The target was the ubiquitin-like domain of Dsk2, a Saccharomyces cerevisiae protein that helps deliver ubiquitinated substrates to the proteasome. Its binding site comprised a hydrophobic patch on the β-sheet and the adjoining loops, bordered by basic side chains.

Target sequence: MSLNIHIKSGQDKWEVNVAPESTVLQFKEAINKANGIPVANQRLIYSGKILKDDQTVESYHIQDGHSVHLVKSQPK

The binder was a nanobody of 121 residues, with this starting sequence: EVQLLESGGGEVQPGGSLRLSCAASGFLSAFEALSWYRQAPGKQREWVSTILDYGSTVYAESVKGRFTISRDNAKNTLYLQMSSLRAEDTAVYYCAAQIDLGGGGGNRIYWGQGTLVTVKP

A model of the two together, with the target as the first chain:
Amino acid sequence: MSLNIHIKSGQDKWEVNVAPESTVLQFKEAINKANGIPVANQRLIYSGKILKDDQTVESYHIQDGHSVHLVKSQPK
Amino acid sequence: EVQLLESGGGEVQPGGSLRLSCAASGFLSAFEALSWYRQAPGKQREWVSTILDYGSTVYAESVKGRFTISRDNAKNTLYLQMSSLRAEDTAVYYCAAQIDLGGGGGNRIYWGQGTLVTVKP
């Protein structure tokens, strides 16, 4: 089963499909394929929580059709 | 251990403004995310806004344009400036702070006890 997740960054929006058992790192890789933003520059927020790479998407209880905010980070 | 204490709640008429404060016993600069949540009577707690350690802010659609989240690291305090208040904004407001546990441990979230905001009908 796949989740359809809406990614919001400022005025930009994308949709990404991922399995609930995917890691957040895998989710960021799918986002990179959709919008070109490097994984290292992605900070994802869902319901006030920053998503950590080694946790699963389902561990954050992200629901199908819900939005995740993407903030582009400047790690350096 | 981090403790968070909200203040600034009260009664306000529709269209009015309030500023909520959240004082922390630990260093706010140590947290990667600081947030406000709210819980109206009979409803589940809902996310309101988050400010990140580099200053970027995100808002729930229901409050975007009316609420402003900010922080003052020198005073160790998180703020929520609320304006254009409506009856549906009536809720207990909670601050929350998220710290990275590192090493695959995920996040730890500390919660305050809440402050009541009532917008008169």
């Amino acid at each position: 089963m796949s989740l359809n997740i809406h990614i919001k960054s400022g005025q930009d929006k994308w949709e990404v499909n991922v399995a609930p058992e995917s890691t957040v790192l895998q989710f960021k890789e799918a986002i990179n394929k959709a919008n070109g933003i490097p994984v290292a520059n992605q900070r994802l927020i869902y319901s006030g929580k920053i998503l950590k790479d080694d946790q699963t998407v389902e561990s954050y209880h992200i629901q199908d059709g819900h939005s995740v905010h993407l903030v582009k980070s400047q790690p350096k | 251990e981090v403790q968070l204490l909200e203040s600034g709640g009260g009664e306000v008429q529709p269209g009015g403004s309030l500023r909520l404060s959240c004082a922390a016993s630990g260093f706010l600069s140590a947290f990667e995310a600081l947030s406000w949540y709210r819980q109206a009577p009979g409803k589940q707690r809902e996310w309101v806004s988050t400010i990140l350690d580099y200053g970027s802010t995100v808002y729930a659609e229901s409050v975007k344009g009316r609420f402003t989240i900010s922080r003052d690291n020198a005073k160790n305090t998180l703020y929520l400036q609320m304006s254009s208040l409506r009856a549906e904004d009536t809720a207990v407001y909670y601050c929350a702070a998220q710290i990275d546990l590192g090493g695959g441990g995920g996040n730890r979230i500390y919660w305050g006890q809440g402050t009541l905001v009532t917008v008169k009908p």

Residues are numbered sequentially along each chain, without an antibody numbering scheme. On the target, the strands contributed Arg43, Ile45, His69 and Val71, while the loop residues included Ser47 to Ile50, Lys52 and Gln55. All structures and outcomes were computational predictions, and none was measured. Each step made one mutation in the working design, the best variant up to that point.

## Step 1: Val58 to Gln

Val58, in the binder's CDR2, rested against target His69. The predicted effect of Val58 to Gln on binding was strongly negative. Gln58 still met His69, but binder Trp47 lost its contact with that histidine, suggesting that the longer, polar side chain disturbed the neighbouring packing. Valine was retained.

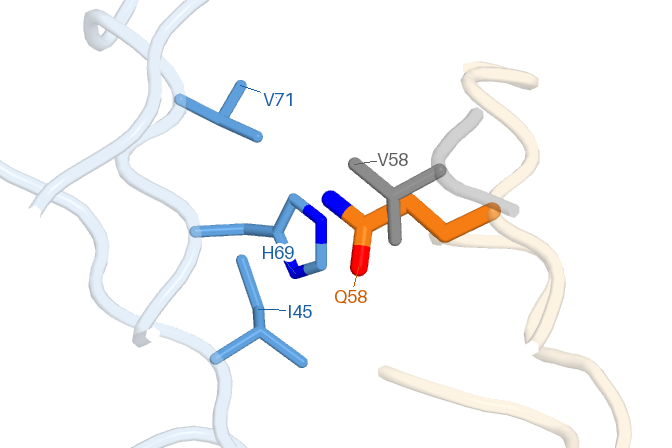
Val58 to Gln, with the old side chain in gray, the new one in orange, and target Ile45, His69 and Val71 in blue. Dashes in these pictures mark polar contacts in a single prediction; the text follows the consensus of the predictions, so the two can differ.

## Step 2: Leu52 to Ile

Leu52 of CDR2 lay against target Arg43, Ile45, Ile50 and Val71. With Leu52 to Ile, the interface was predicted to bind about as well as before. Isoleucine kept the hydrophobic partners but lost Arg43, while binder Val58 gained contact with target Ile45. These changes may have offset each other, and leucine stayed.

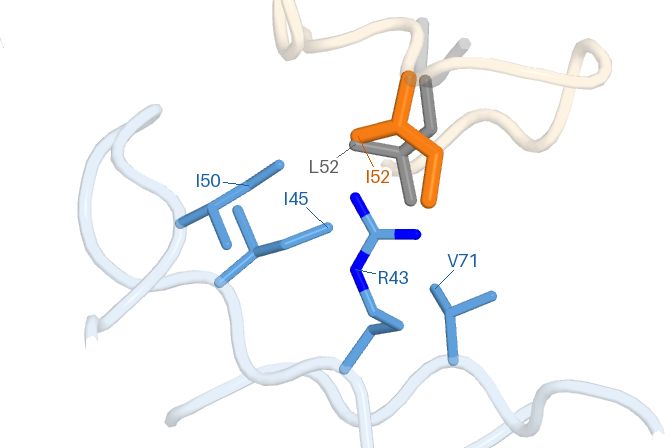
Leu52 to Ile, shown with target Arg43, Ile45, Ile50 and Val71.

## Step 3: Ser35 to Lys

Ser35 of CDR1 only grazed target Gly48. The binder with Ser35 to Lys was a far weaker predicted hit than the working design and was discarded. No reliable bound arrangement emerged, so its contacts could not be assessed. A long, charged side chain may have been difficult to fit so near the target loop.

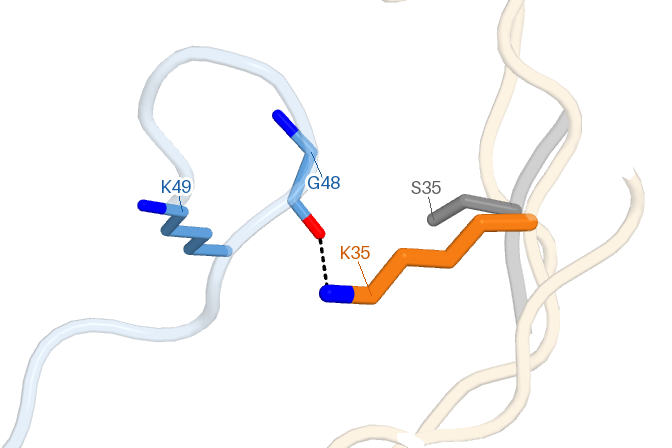
Ser35 to Lys, shown with target Gly48 and Lys49.

## Step 4: Gln98 to Tyr

Gln98 of CDR3 contacted target Lys49 and Ile50 and hydrogen-bonded to the Ile50 backbone. Against the working design, Gln98 to Tyr was predicted to leave the nanobody a poorer binder. Tyrosine preserved both interactions with Ile50 but exchanged Lys49 for target Lys52. The rigid ring probably fitted this loop less well than glutamine, which was kept.

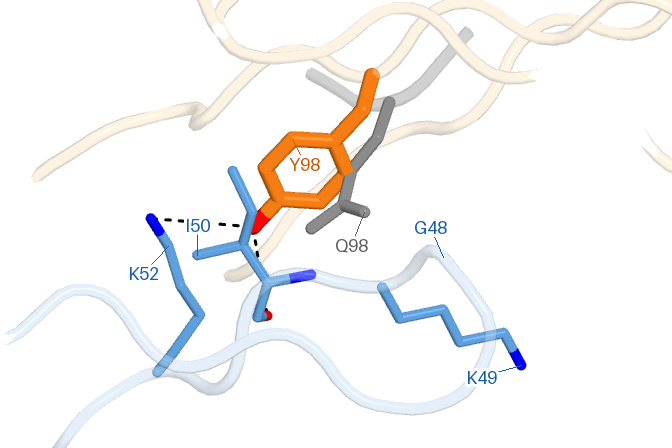
Gln98 to Tyr, beside target Gly48, Lys49, Ile50 and Lys52.

## Step 5: Ser56 to Phe

Ser56 of CDR2 made marginal contact with target Val71. Should the binder carry Ser56 to Phe, its affinity was predicted to fall. The phenyl ring did settle against Val71, so the contacts did not explain the loss. Added hydrophobic contact was no guarantee of improvement, and serine remained.

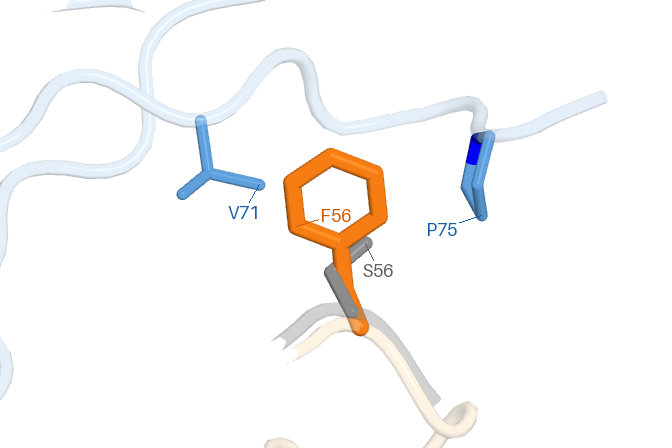
Ser56 to Phe, shown with target Val71 and Pro75.

## Step 6: Glu32 to Asn

Glu32 of CDR1 leaned on target Ile50 and formed a salt bridge with target Lys52. For Glu32 to Asn, binding was expected to be on par with that of the working design. Asn32 only brushed target Arg43 and Ile50, and binder Gln98 lost contact with target Lys49. The missing salt bridge may have contributed little overall, as is common for ion pairs near solvent. The mutation was not adopted.

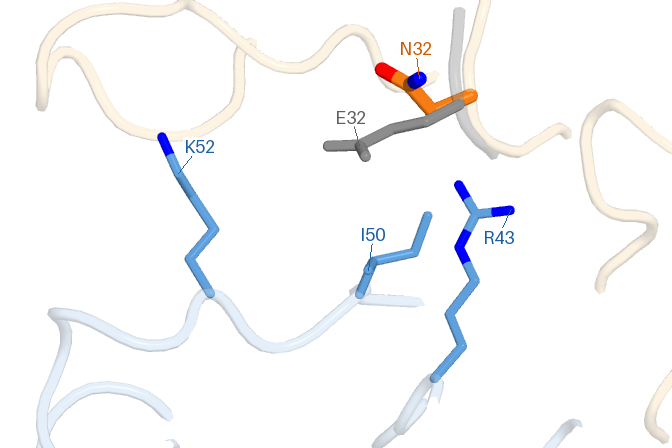
Glu32 to Asn, alongside target Arg43, Ile50 and Lys52.

## Step 7: Thr50 to Ser

Thr50 of CDR2 lay just within reach of target Gly48. The computed effect of Thr50 to Ser on binding was essentially neutral. Serine made the same faint contact, which implied that the threonine methyl group added little. The working design kept threonine.

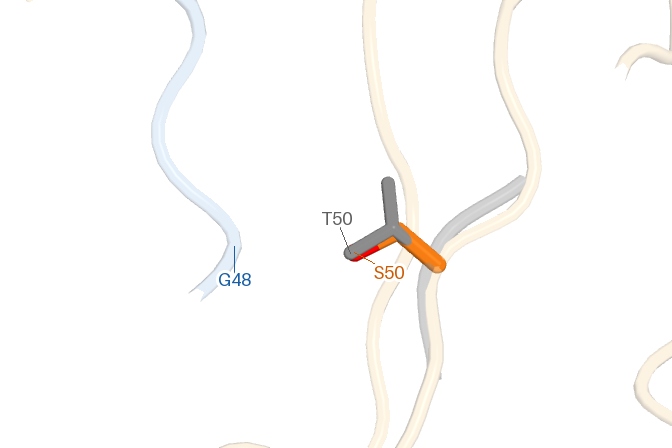
Thr50 to Ser, beside target Gly48.

## Step 8: Gly106 to Thr

Gly106 of CDR3 lightly touched target Lys52 and Gln55. In the Gly106 to Thr variant, the modelled interface bound much as before. Threonine found no consistent partner on the target, so apparently little was either lost or gained. The mutation was not carried forward.

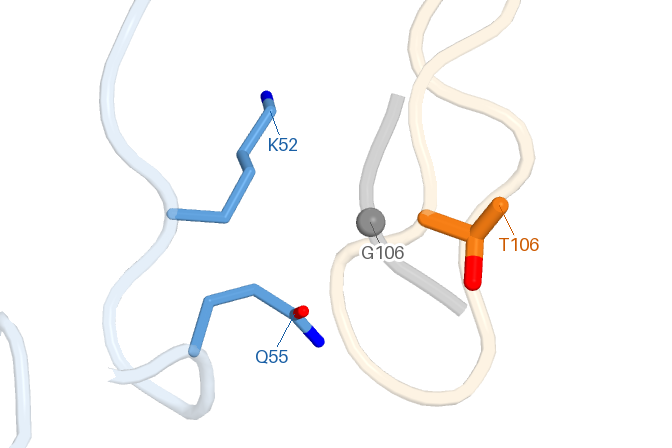
Gly106 to Thr, shown with target Lys52 and Gln55.

## Step 9: Tyr54 to Asp

Tyr54 of CDR2 made only glancing contact with target Arg43. The binder with Tyr54 to Asp was a stronger predicted hit and became the working design. Aspartate touched target Arg43 and Val71 only lightly, so direct contacts did not account for the gain. A negative charge near the arginine plausibly improved the electrostatic match.

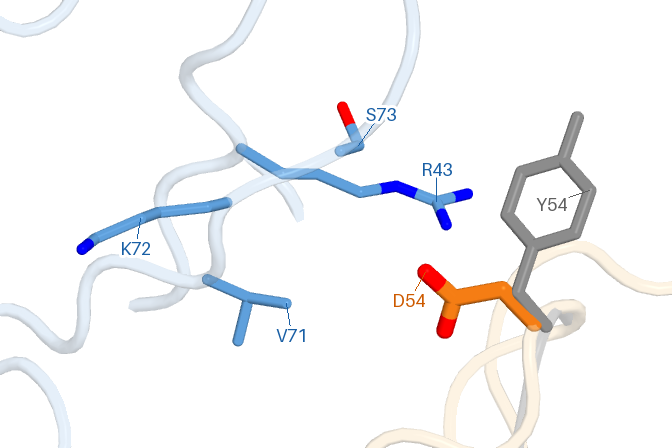
Tyr54 to Asp, shown with target Arg43, Val71, Lys72 and Ser73.

## Step 10: Leu52 to Val

Binder Leu52 still spanned target Arg43, Ile45, Ile50 and Val71. Relative to the working design, Leu52 to Val was predicted to give a poorer binder. Valine held only Ile45. Elsewhere, binder Ser35 gained a hydrogen bond to the target Gly48 backbone and binder Val58 reached Ile45, but these apparently could not compensate for a side chain too short to cover the patch. Leucine was retained.

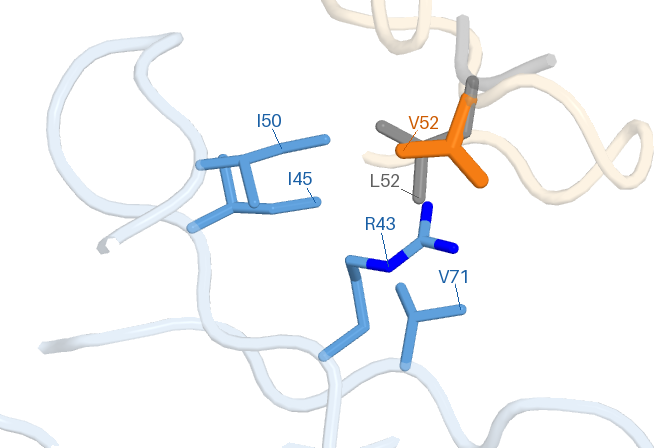
Leu52 to Val, facing target Arg43, Ile45, Ile50 and Val71.

## Step 11: Ala33 to Gly

Ala33 of CDR1 sat against target Ile50. With Ala33 to Gly, affinity for the target was predicted to rise, and the mutation joined the working design. Glycine scarcely reached Ile50, but binder Asp54 now formed a salt bridge with target Arg43, and the backbone of binder Gly104 hydrogen-bonded to the target's own Asp54. Removing the methyl group may have allowed the surrounding loops to seat more favorably.

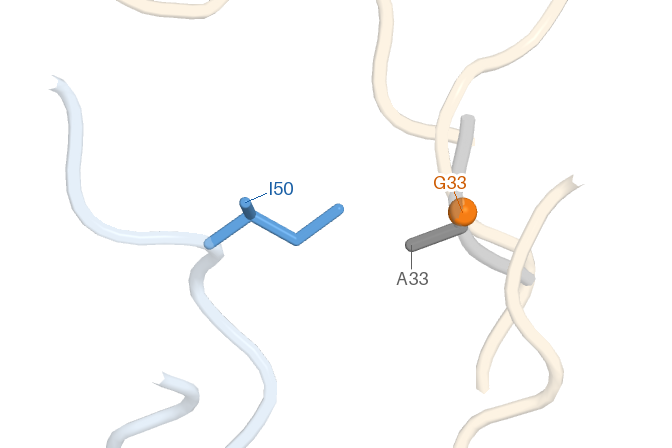
Ala33 to Gly, beside target Ile50.

## Step 12: Leu52 to Lys

In the updated working design, binder Leu52 continued to cover target Arg43, Ile45, Ile50 and Val71. For Leu52 to Lys, binding was expected to be far weaker. The variant could not be placed on the target with confidence. Lysine would presumably have buried a positive charge against hydrophobic residues and next to an arginine, and the mutation was rejected.

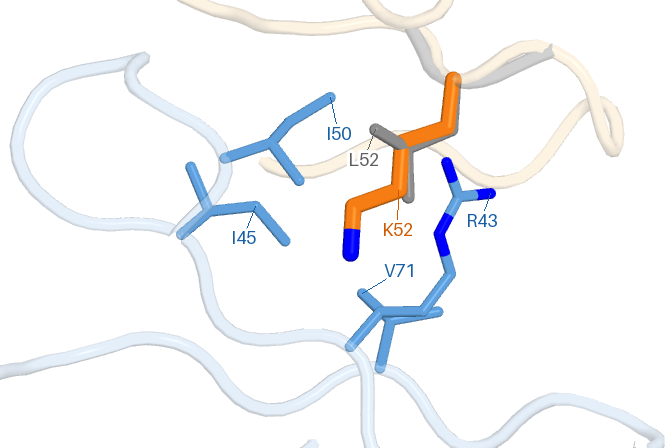
The Leu52 to Lys variant superimposed on the earlier design's pose, with target Arg43, Ile45, Ile50 and Val71.

## Step 13: Gly104 to Ser

Gly104 of CDR3 hydrogen-bonded through its backbone to target Asp54 and Gln55. The predicted effect of Gly104 to Ser was close to neutral. Serine kept the backbone bond to Gln55 but not that to Asp54, suggesting that the latter was dispensable. Glycine stayed in place.

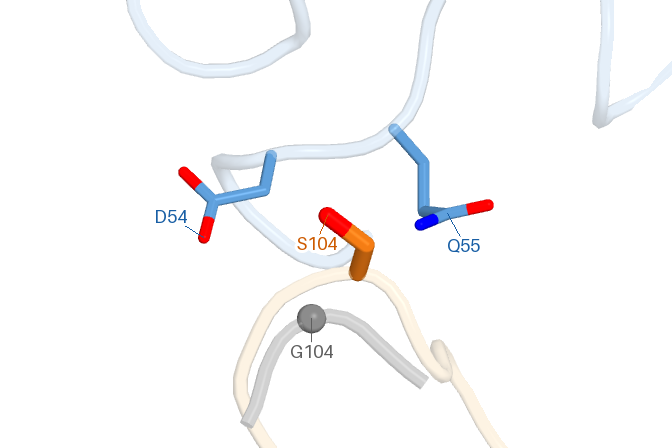
Gly104 to Ser, shown with target Asp54 and Gln55.

## Step 14: Gly33 to Ser

Binder Gly33 had little contact with target Ile50. In the Gly33 to Ser variant, the interface was predicted to bind less well. Serine restored packing against Ile50, but binder Asp54 lost its salt bridge to target Arg43, and binder Gln98 lost a hydrogen bond to the target Gly48 backbone. As with alanine, a side chain here seemed to gain local contact at the expense of interactions elsewhere. Glycine was kept.

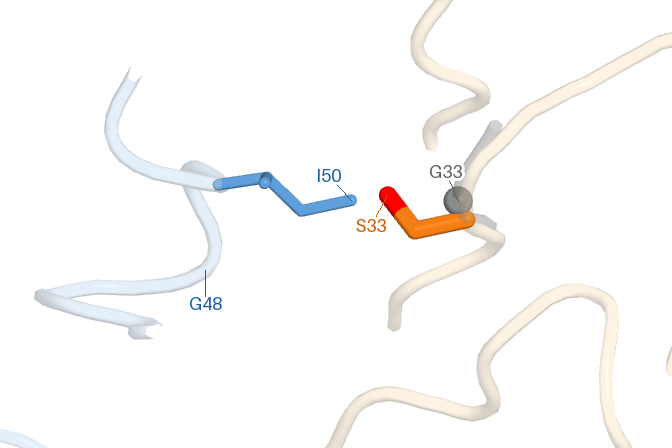
Gly33 to Ser, alongside target Gly48 and Ile50.

## Step 15: Gly103 to Asn

Gly103 of CDR3 skimmed target Asp54. The binder with Gly103 to Asn was predicted to be a hit comparable to the working design. Asparagine made similarly slight contact, consistent with a position at the fringe of the interface, and was not adopted.

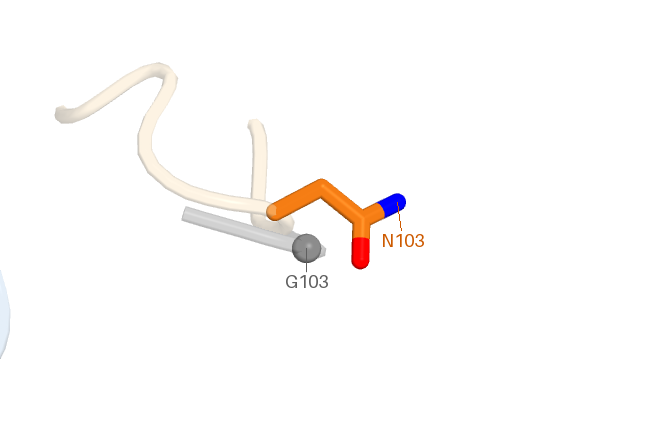
Gly103 to Asn, with no target residue near enough to be drawn.

## Step 16: Gly106 to Pro

Binder Gly106 remained in faint contact with target Lys52 and Gln55. Against the working design, Gly106 to Pro was predicted to yield a better binder and was accepted. Proline rested against Gln55. However, binder Asp100 no longer packed against target Lys52, and hydrogen bonds were lost from binder Gly104 to target Asp54 and from binder Asn107 to the target Ile50 backbone. Since threonine had made little difference here in an earlier background, the gain may have come from the particular fit of the ring or from its stiffening of a glycine-rich loop.

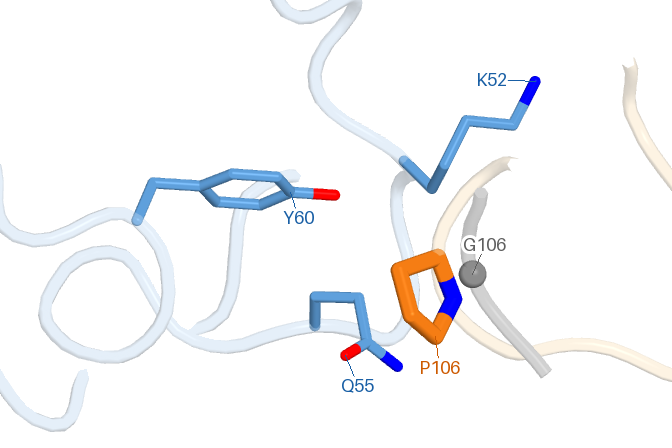
Gly106 to Pro, shown with target Lys52, Gln55 and Tyr60.

## The final design and the target's preferences

The best design combined Tyr54 to Asp, Ala33 to Gly and Gly106 to Pro. It was predicted to bind far better than the starting nanobody, and its interface was modelled with confidence.

Final sequence: EVQLLESGGGEVQPGGSLRLSCAASGFLSAFEGLSWYRQAPGKQREWVSTILDDGSTVYAESVKGRFTISRDNAKNTLYLQMSSLRAEDTAVYYCAAQIDLGGGGPNRIYWGQGTLVTVKP

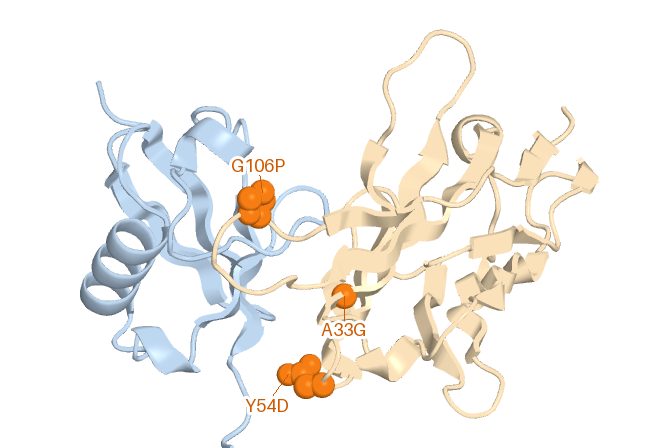
The final complex, with the target in pale blue, the binder in pale orange, and side chains that differ from the start as orange spheres.

The predictions favored a hydrophobic centre with acidic residues around it. Binder position 52 needed an aliphatic side chain large enough to span target Ile45, Ile50 and Val71, with leucine and isoleucine performing similarly. Binder Val58 and Trp47 covered target His69, and binder Tyr37 and Trp47 met target Ser47, although neither aromatic residue was varied. Binder Gln98 hydrogen-bonded to the target backbone at Gly48 and Ile50. Around this centre, binder Glu32, Asp53 and Asp54 paired with target Arg43, binder Glu32 and Asp100 with target Lys52, and binder Glu61 with target Lys8. Not every charge appeared essential, since position 32 had tolerated asparagine.

In the binder's loops, the predictions favored glycine at 33, aspartate at 54 and proline at 106, and were largely indifferent to the mutations tried at 50, 103 and 104. They argued against lysine at 35 or 52, the shorter valine at 52, glutamine at 58, and the aromatic replacements tried at 56 and 98.